# An antibody against the C-terminal helix of interleukin-4

A helix that runs out at the end of a chain poses a mixed chemical problem: exposed backbone groups need hydrogen-bond partners, while nearby rings and methyl groups offer surface to bury. Here the target is interleukin-4 from the fish group Clupeocephala, and the binder is an antibody Fv facing such a helix and a neighbouring loop. All structures and binding effects are model predictions, and experiments might show otherwise.

Target sequence: MRTFLLLVLTLVPVSESKLKIDEILLMEIIQSVNGILNGKGEKMDLDQFIPDIYETGHYSKKTLCQAGMALKGKIPSRSHLQRQLNAYAAYTGTGNCSVSTSGECTMKEFLEKTKACCHYLYSAQRT

Starting antibody: VH: EVQLVESGGGLVQPGGSLRLSCAASGFTLSSYKIHWVRQAPGKGLEWVARIYADDGSTNYADSVKGRFTISADTSKNTAYLQMNSLRAEDTAVYYCARKGDEEEANGFAYWGQGTLVTVSS VL: DIQMTQSPSSLSASVGDRVTITCRASQDIYTILAWYQQKPGKAPKLLIYSAAALASGVPSRFSGSGSGTDFTLTISSLQPEDFATYYCQQSEDLPLTFGQGTKVEIK

Predicted starting complex, target first:
Amino acid sequence: MRTFLLLVLTLVPVSESKLKIDEILLMEIIQSVNGILNGKGEKMDLDQFIPDIYETGHYSKKTLCQAGMALKGKIPSRSHLQRQLNAYAAYTGTGNCSVSTSGECTMKEFLEKTKACCHYLYSAQRT
Amino acid sequence: EVQLVESGGGLVQPGGSLRLSCAASGFTLSSYKIHWVRQAPGKGLEWVARIYADDGSTNYADSVKGRFTISADTSKNTAYLQMNSLRAEDTAVYYCARKGDEEEANGFAYWGQGTLVTVSS
Amino acid sequence: DIQMTQSPSSLSASVGDRVTITCRASQDIYTILAWYQQKPGKAPKLLIYSAAALASGVPSRFSGSGSGTDFTLTISSLQPEDFATYYCQQSEDLPLTFGQGTKVEIK
């Protein structure tokens, strides 16, 4: 936990205004997803299939909780992305969500939508 | 039921002052950011200011910065827009607005009916 | 500031027509765009959030698309109650900004 917070503070621009913990967690998830997608971060099979939790087009704190649940068993539990999604769900009180979906998407599509969801929540928090 | 009701609009001379109120019901005002959005007659929408009473933070459009002050009284569940040094170009219908919950959190799901401010000699 | 450019500024259409309105942001706003409908003398009504998601109670003939800088609102079959002015709005950054509006008039 201390290492997690220190990493966030070194990676996020620090200004006179203080960033809130949920905003920091969202930025960390975005950074982890970007690293996976550009090949410079954690390695992942982007062609594997995963439940399409974003099929309704709605973004929420619950949707990110569902993202963390859908990734279980698809990636190592110790991965930065898995731990960051778990931390966000715990911080926001959404940690017991269920995954219900009629279809699947690729891991690449899932990660792109996860990033979009984080941007949405970050902007809602900031504005 | 979430409701926002503006009041305090009227006719005022240039250089004058007016205070608008936004009375909130159906939610705790300090838990949400409250925005003011205005619309000059026959024109589009312009964001004016916002307040988050939880942490006291405020933001203003450049066109009103230094002349308008947004505030809140949480005991009355009401936000205010103090408008000073009014100009003809401040003539508009003033709306207060709140963002939606959950998925709708980046959209203004709730609006008041608006209150007209006319700045004229 | 992020400028929002809406087009056309007005259009005339008949009931049953497919109507398309575009909105362009001066910089990347990802999907953080809302669409509003406003009728004369009324407050705006939220139609679309997150570029493409329908707000509660909005008919499915309304749809939104786009990401980045280019966005579209579509009304698949215009109804009499859809004659109104439509605004896009970005919430990526302060100040929040609106397009200039598109007035949809009866032909």

HC and LC mark the antibody's heavy and light chains, and residues without a prefix belong to the target. Numbering is sequential along each chain. Each step mutates the incumbent, the best design so far.

## LC CDR3 beside the helix

The first step is LC Glu92Tyr, replacing a glutamate that hydrogen-bonds to Ser123. The mutant far outperforms the starting design in silico and becomes the incumbent. The tyrosine lies against His119, Tyr122 and Ser123 and hydrogen-bonds to His119, while the LC Ser91 backbone picks up Thr127. A ring probably covers this face better than a carboxylate, enough to outweigh HC Asn106 losing its hydrogen bonds to Tyr120.

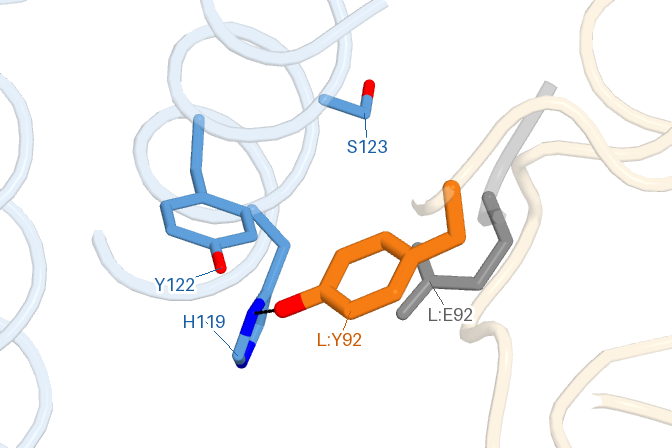
LC Glu92Tyr, with the old side chain in gray, the new one in orange, and target residues His119, Tyr122 and Ser123 in blue. Each close-up shows one of several predicted models, with close polar atoms joined by dashes; only those that persist from model to model count as bonds in the text.

Next door, LC Ser91Leu alters the residue whose backbone now bonds to Thr127. It is predicted to be tolerated, without benefit, so serine stays. The bond survives, as a main-chain interaction can. New contacts at Tyr122 and Arg126 may be offset by losses elsewhere, including LC Ile32 against Tyr120.

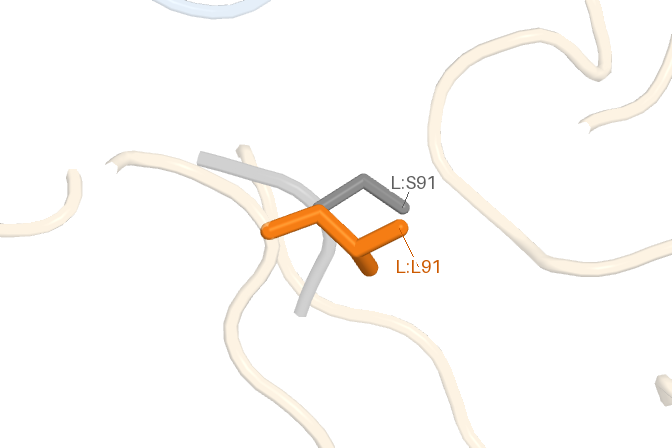
Close-up of LC Ser91Leu.

## LC CDR1 between helix and loop

LC Thr31Val changes a residue with no steady target contact. The mutation is predicted to be advantageous and is carried forward. Valine rests on Tyr59, and neighbouring LC Tyr30 gains contact with Ala116 and a hydrogen bond to His119, although LC Tyr92 loses its own in this model. Exchanging a hydroxyl for a methyl plausibly suits the aromatic surroundings.

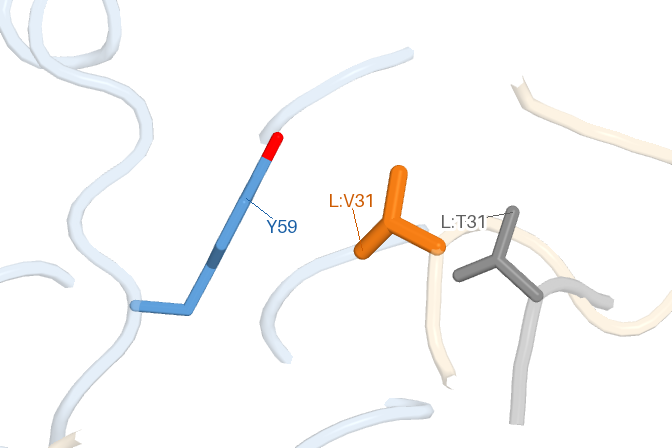
LC Thr31Val with target Tyr59.

LC Ile32Val shortens a side chain that touches His119, Tyr120 and Ser123. This design outperforms the incumbent in silico and replaces it. Valine keeps only Tyr120, but LC Val31 now reaches Ala116 and Tyr120, and LC Ser50 hydrogen-bonds to the Gly57 backbone. Less bulk may let the surrounding residues settle closer.

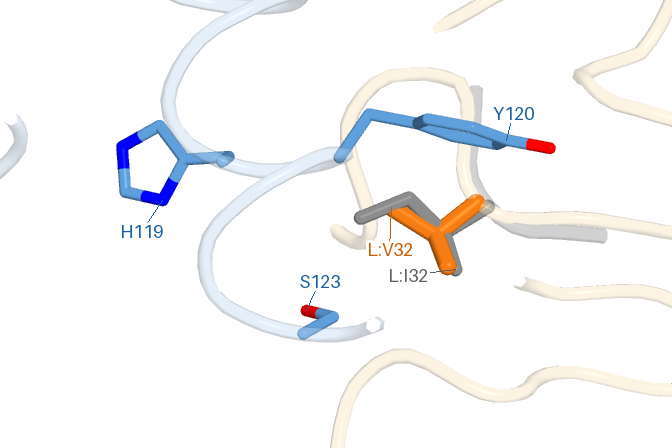
LC Ile32Val with target His119, Tyr120 and Ser123.

## HC CDR3 and LC CDR1 around the helix

HC Gly107Ala adds a methyl at a position that makes no consistent contact with the target. The change is predicted to be advantageous, and it is kept. Alanine makes no steady contact either, but HC Lys33 gains a hydrogen bond to the Ala124 backbone and LC Tyr49 leans on His58, while LC Val31 lets go of Ala116 and Tyr120. The benefit is presumably indirect, perhaps because alanine restricts the loop's flexibility.

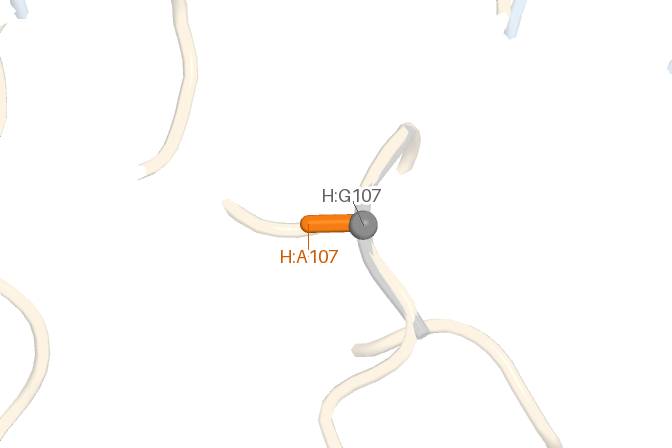
Close-up of HC Gly107Ala.

LC Val31Thr restores the original residue where valine touches Tyr59. It underperforms in silico, so valine remains. Threonine also reaches Tyr59 here, so that contact alone cannot explain the preference. However, LC Ser50 loses Gly57 and Tyr59, and LC Ser91 loses Thr127. Valine is now favored in two backgrounds, possibly because a nonpolar group here helps seat the light chain.

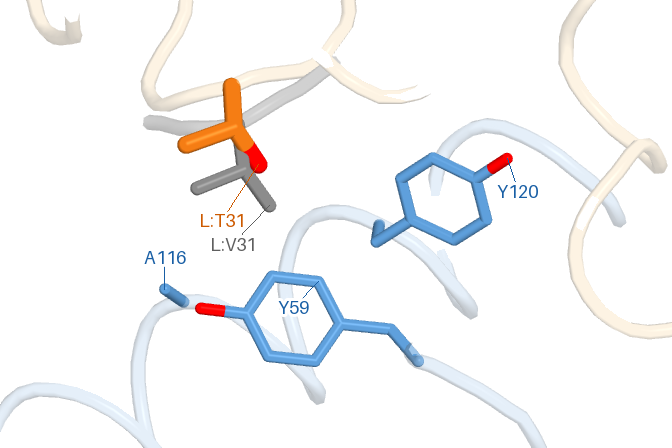
LC Val31Thr with target Tyr59, Ala116 and Tyr120.

HC Glu102Ser removes a charge that only grazes Tyr59 and Ser60. The predicted effect is neutral, and the incumbent stands. Serine is just as marginal a contact, suggesting that neither length nor charge counts for much here.

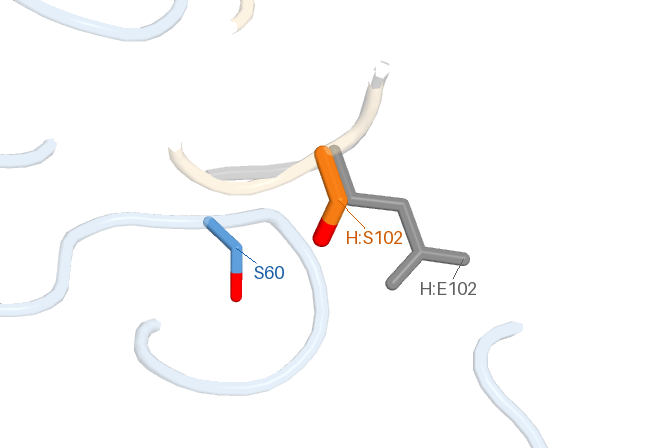
HC Glu102Ser with target Ser60.

HC Lys99Arg exchanges basic residues where lysine hydrogen-bonds to the terminal Thr127. Arginine is predicted to be tolerated but no better, and is not adopted. It keeps that interaction and adds a bond to the Thr127 backbone. HC Arg50 also engages Thr127, while HC His35 drops away. The chain end seems to trade polar partners without net gain.

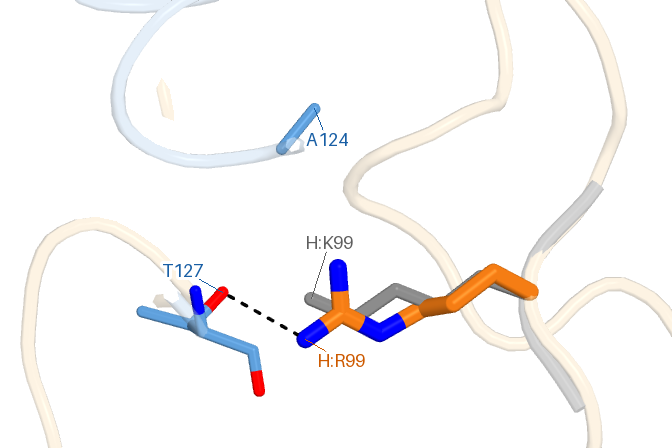
HC Lys99Arg with target Ala124 and Thr127.

## The light-chain rim

LC Tyr30Arg replaces a ring that covers Ala116 and His119 and hydrogen-bonds to the latter. This step is predicted to be severely damaging and is discarded. Arginine preserves the interactions with His119 but misses Ala116, and the LC Tyr92 bond to His119, present again in the incumbent, disappears. LC Ser50 and LC Ser91 lose contacts too. A flexible cation is probably a poor substitute for a flat ring on this patch.

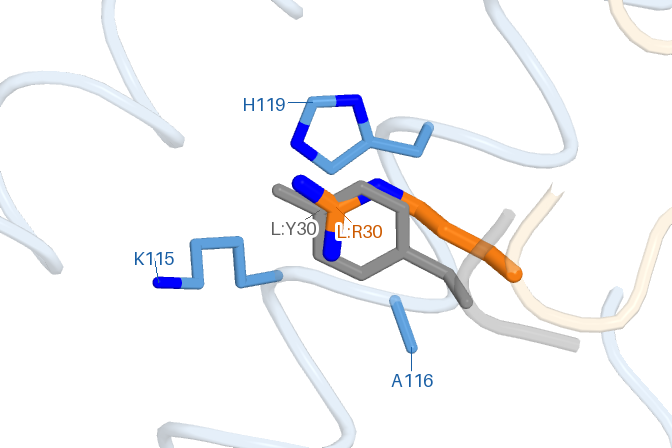
LC Tyr30Arg with target Lys115, Ala116 and His119.

In LC CDR2, LC Ala53Phe enlarges a residue that just brushes Thr56, Gly57 and His58. It underperforms in silico by a wide margin, and alanine stays. The ring does lie against that stretch, but LC Ser50 loses its bond to Gly57 and its contact with Tyr59 and Tyr120. The added bulk may wedge the surfaces apart.

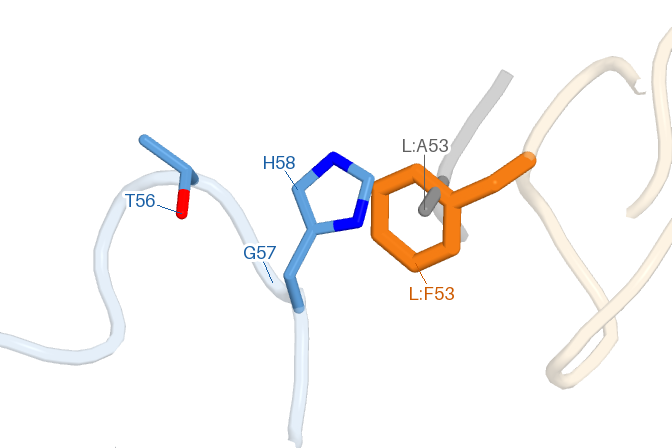
LC Ala53Phe with target Thr56, Gly57 and His58.

## The helix end and the adjacent loop

HC Asn106Met changes a residue that sits against Tyr120, Ser123 and Ala124 and, in the incumbent, hydrogen-bonds to the backbone of Tyr120 and Ala124. Methionine is predicted to be strongly damaging and is rejected. It touches the same residues without the hydrogen bonds, while HC His35 loses Thr127 and LC Ser50 loses Gly57 and Tyr120. A longer, nonpolar side chain may crowd the helix and cover carbonyls that it cannot satisfy.

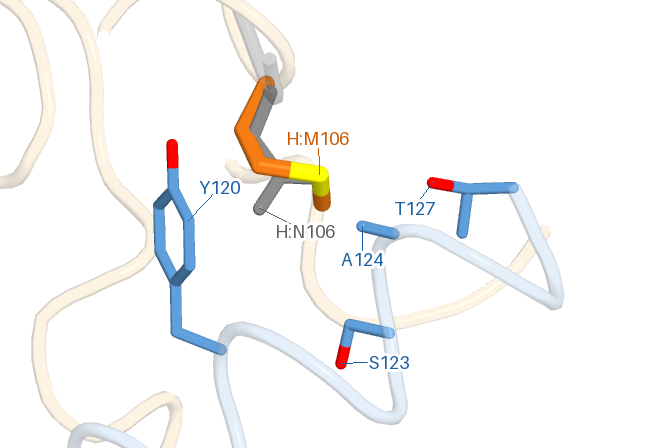
HC Asn106Met with target Tyr120, Ser123, Ala124 and Thr127.

LC Leu94Met varies a side chain that flanks Thr127. The design runs level with the incumbent in silico, so leucine is retained. Methionine makes the same contact, and HC Arg50 regains a bond to the Arg126 backbone. Either hydrophobic residue appears adequate.

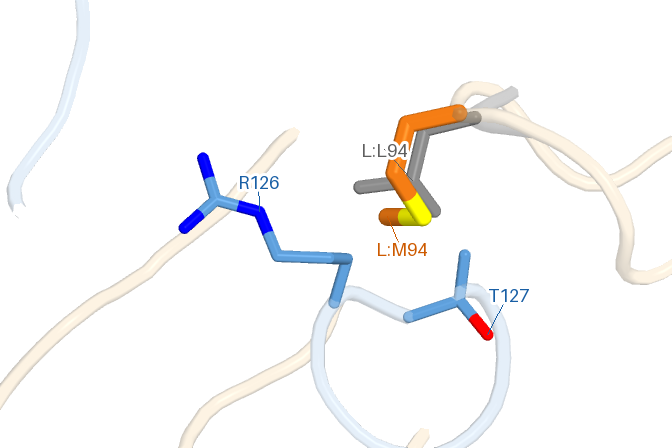
LC Leu94Met with target Arg126 and Thr127.

LC Ala53Tyr returns to the alanine at the fringe of Thr56, Gly57 and His58. The mutation is predicted to be highly damaging and is not kept. Tyrosine settles on His58 alone. LC Ser50 exchanges its packing against Tyr120 for a hydrogen bond and again loses Gly57. Since both rings disturb this neighbour, size is the likely cause.

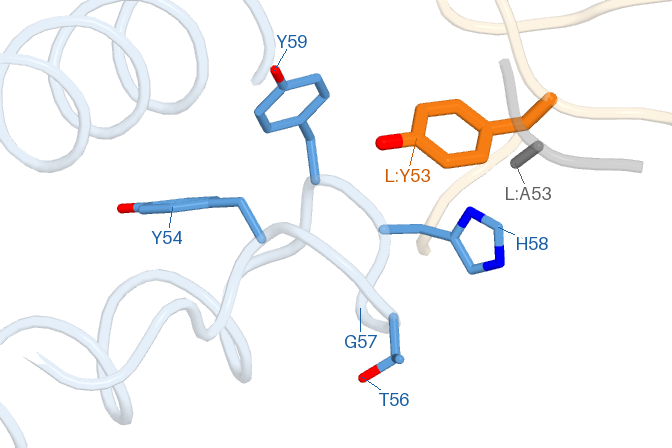
LC Ala53Tyr with target Tyr54, Thr56, Gly57, His58 and Tyr59.

HC Asn106Gly removes the side chain that bonds to the helix backbone and touches Tyr120, Ser123 and Ala124. Glycine is predicted to be tolerated, with no gain, leaving the incumbent unchanged. Its backbone hydrogen-bonds to Tyr120, while LC Val31 reaches Ala116 and LC Val32 reaches Ser123. The asparagine's bonds therefore look dispensable, which suggests that methionine's penalty comes more from what it puts into this space than from what it removes.

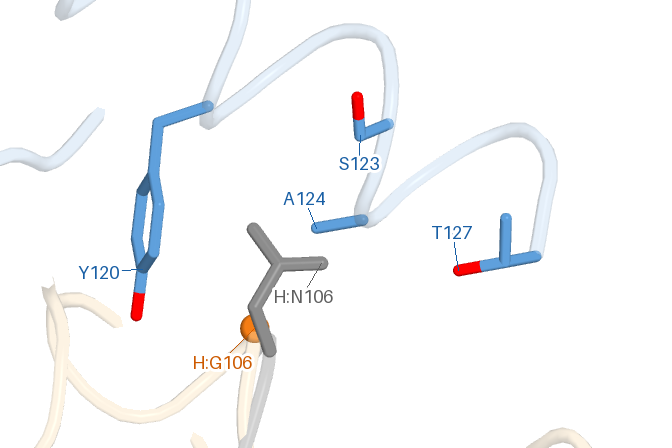
HC Asn106Gly with target Tyr120, Ser123, Ala124 and Thr127.

## The whole interface

The best design carries LC Glu92Tyr, LC Thr31Val, LC Ile32Val and HC Gly107Ala. It far outperforms the starting antibody in silico, and its interface is predicted with confidence.

Final antibody: VH: EVQLVESGGGLVQPGGSLRLSCAASGFTLSSYKIHWVRQAPGKGLEWVARIYADDGSTNYADSVKGRFTISADTSKNTAYLQMNSLRAEDTAVYYCARKGDEEEANAFAYWGQGTLVTVSS VL: DIQMTQSPSSLSASVGDRVTITCRASQDIYVVLAWYQQKPGKAPKLLIYSAAALASGVPSRFSGSGSGTDFTLTISSLQPEDFATYYCQQSYDLPLTFGQGTKVEIK

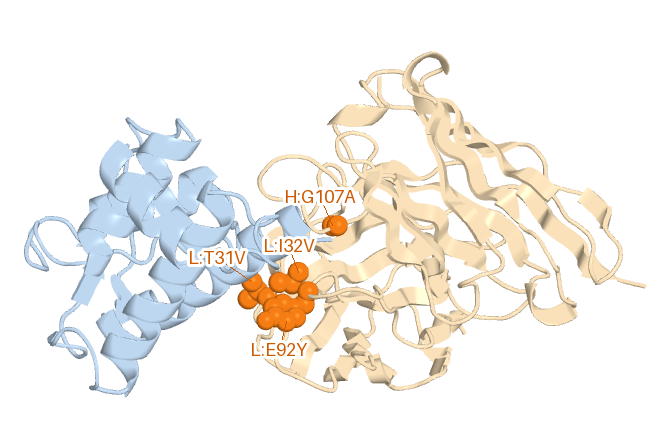
The final complex, with the target in pale blue, the antibody in pale orange, and side chains that differ from the start as orange spheres.

The predictions favor aromatic cover around His119, supplied by LC Tyr30 and LC Tyr92, and compact nonpolar residues at LC 31 and LC 32, facing Tyr59 and Tyr120. They also prefer alanine to glycine at HC 107, away from direct contact. LC Tyr49 and LC Ser50 hold the target loop, while HC Lys33, HC His35 and HC Lys99 give the chain end polar partners and LC Leu94 and LC Leu96 flank Thr127. Arginine serves about equally at HC 99, as do methionine at LC 94, leucine at LC 91, serine at HC 102 and glycine at HC 106.

The models disfavor arginine at LC 30, threonine at LC 31, aromatic rings at LC 53 and methionine at HC 106. Each of these also costs LC Ser50 some contact with the target loop, so a new side chain here is best judged by how its neighbours sit as well as by what it touches.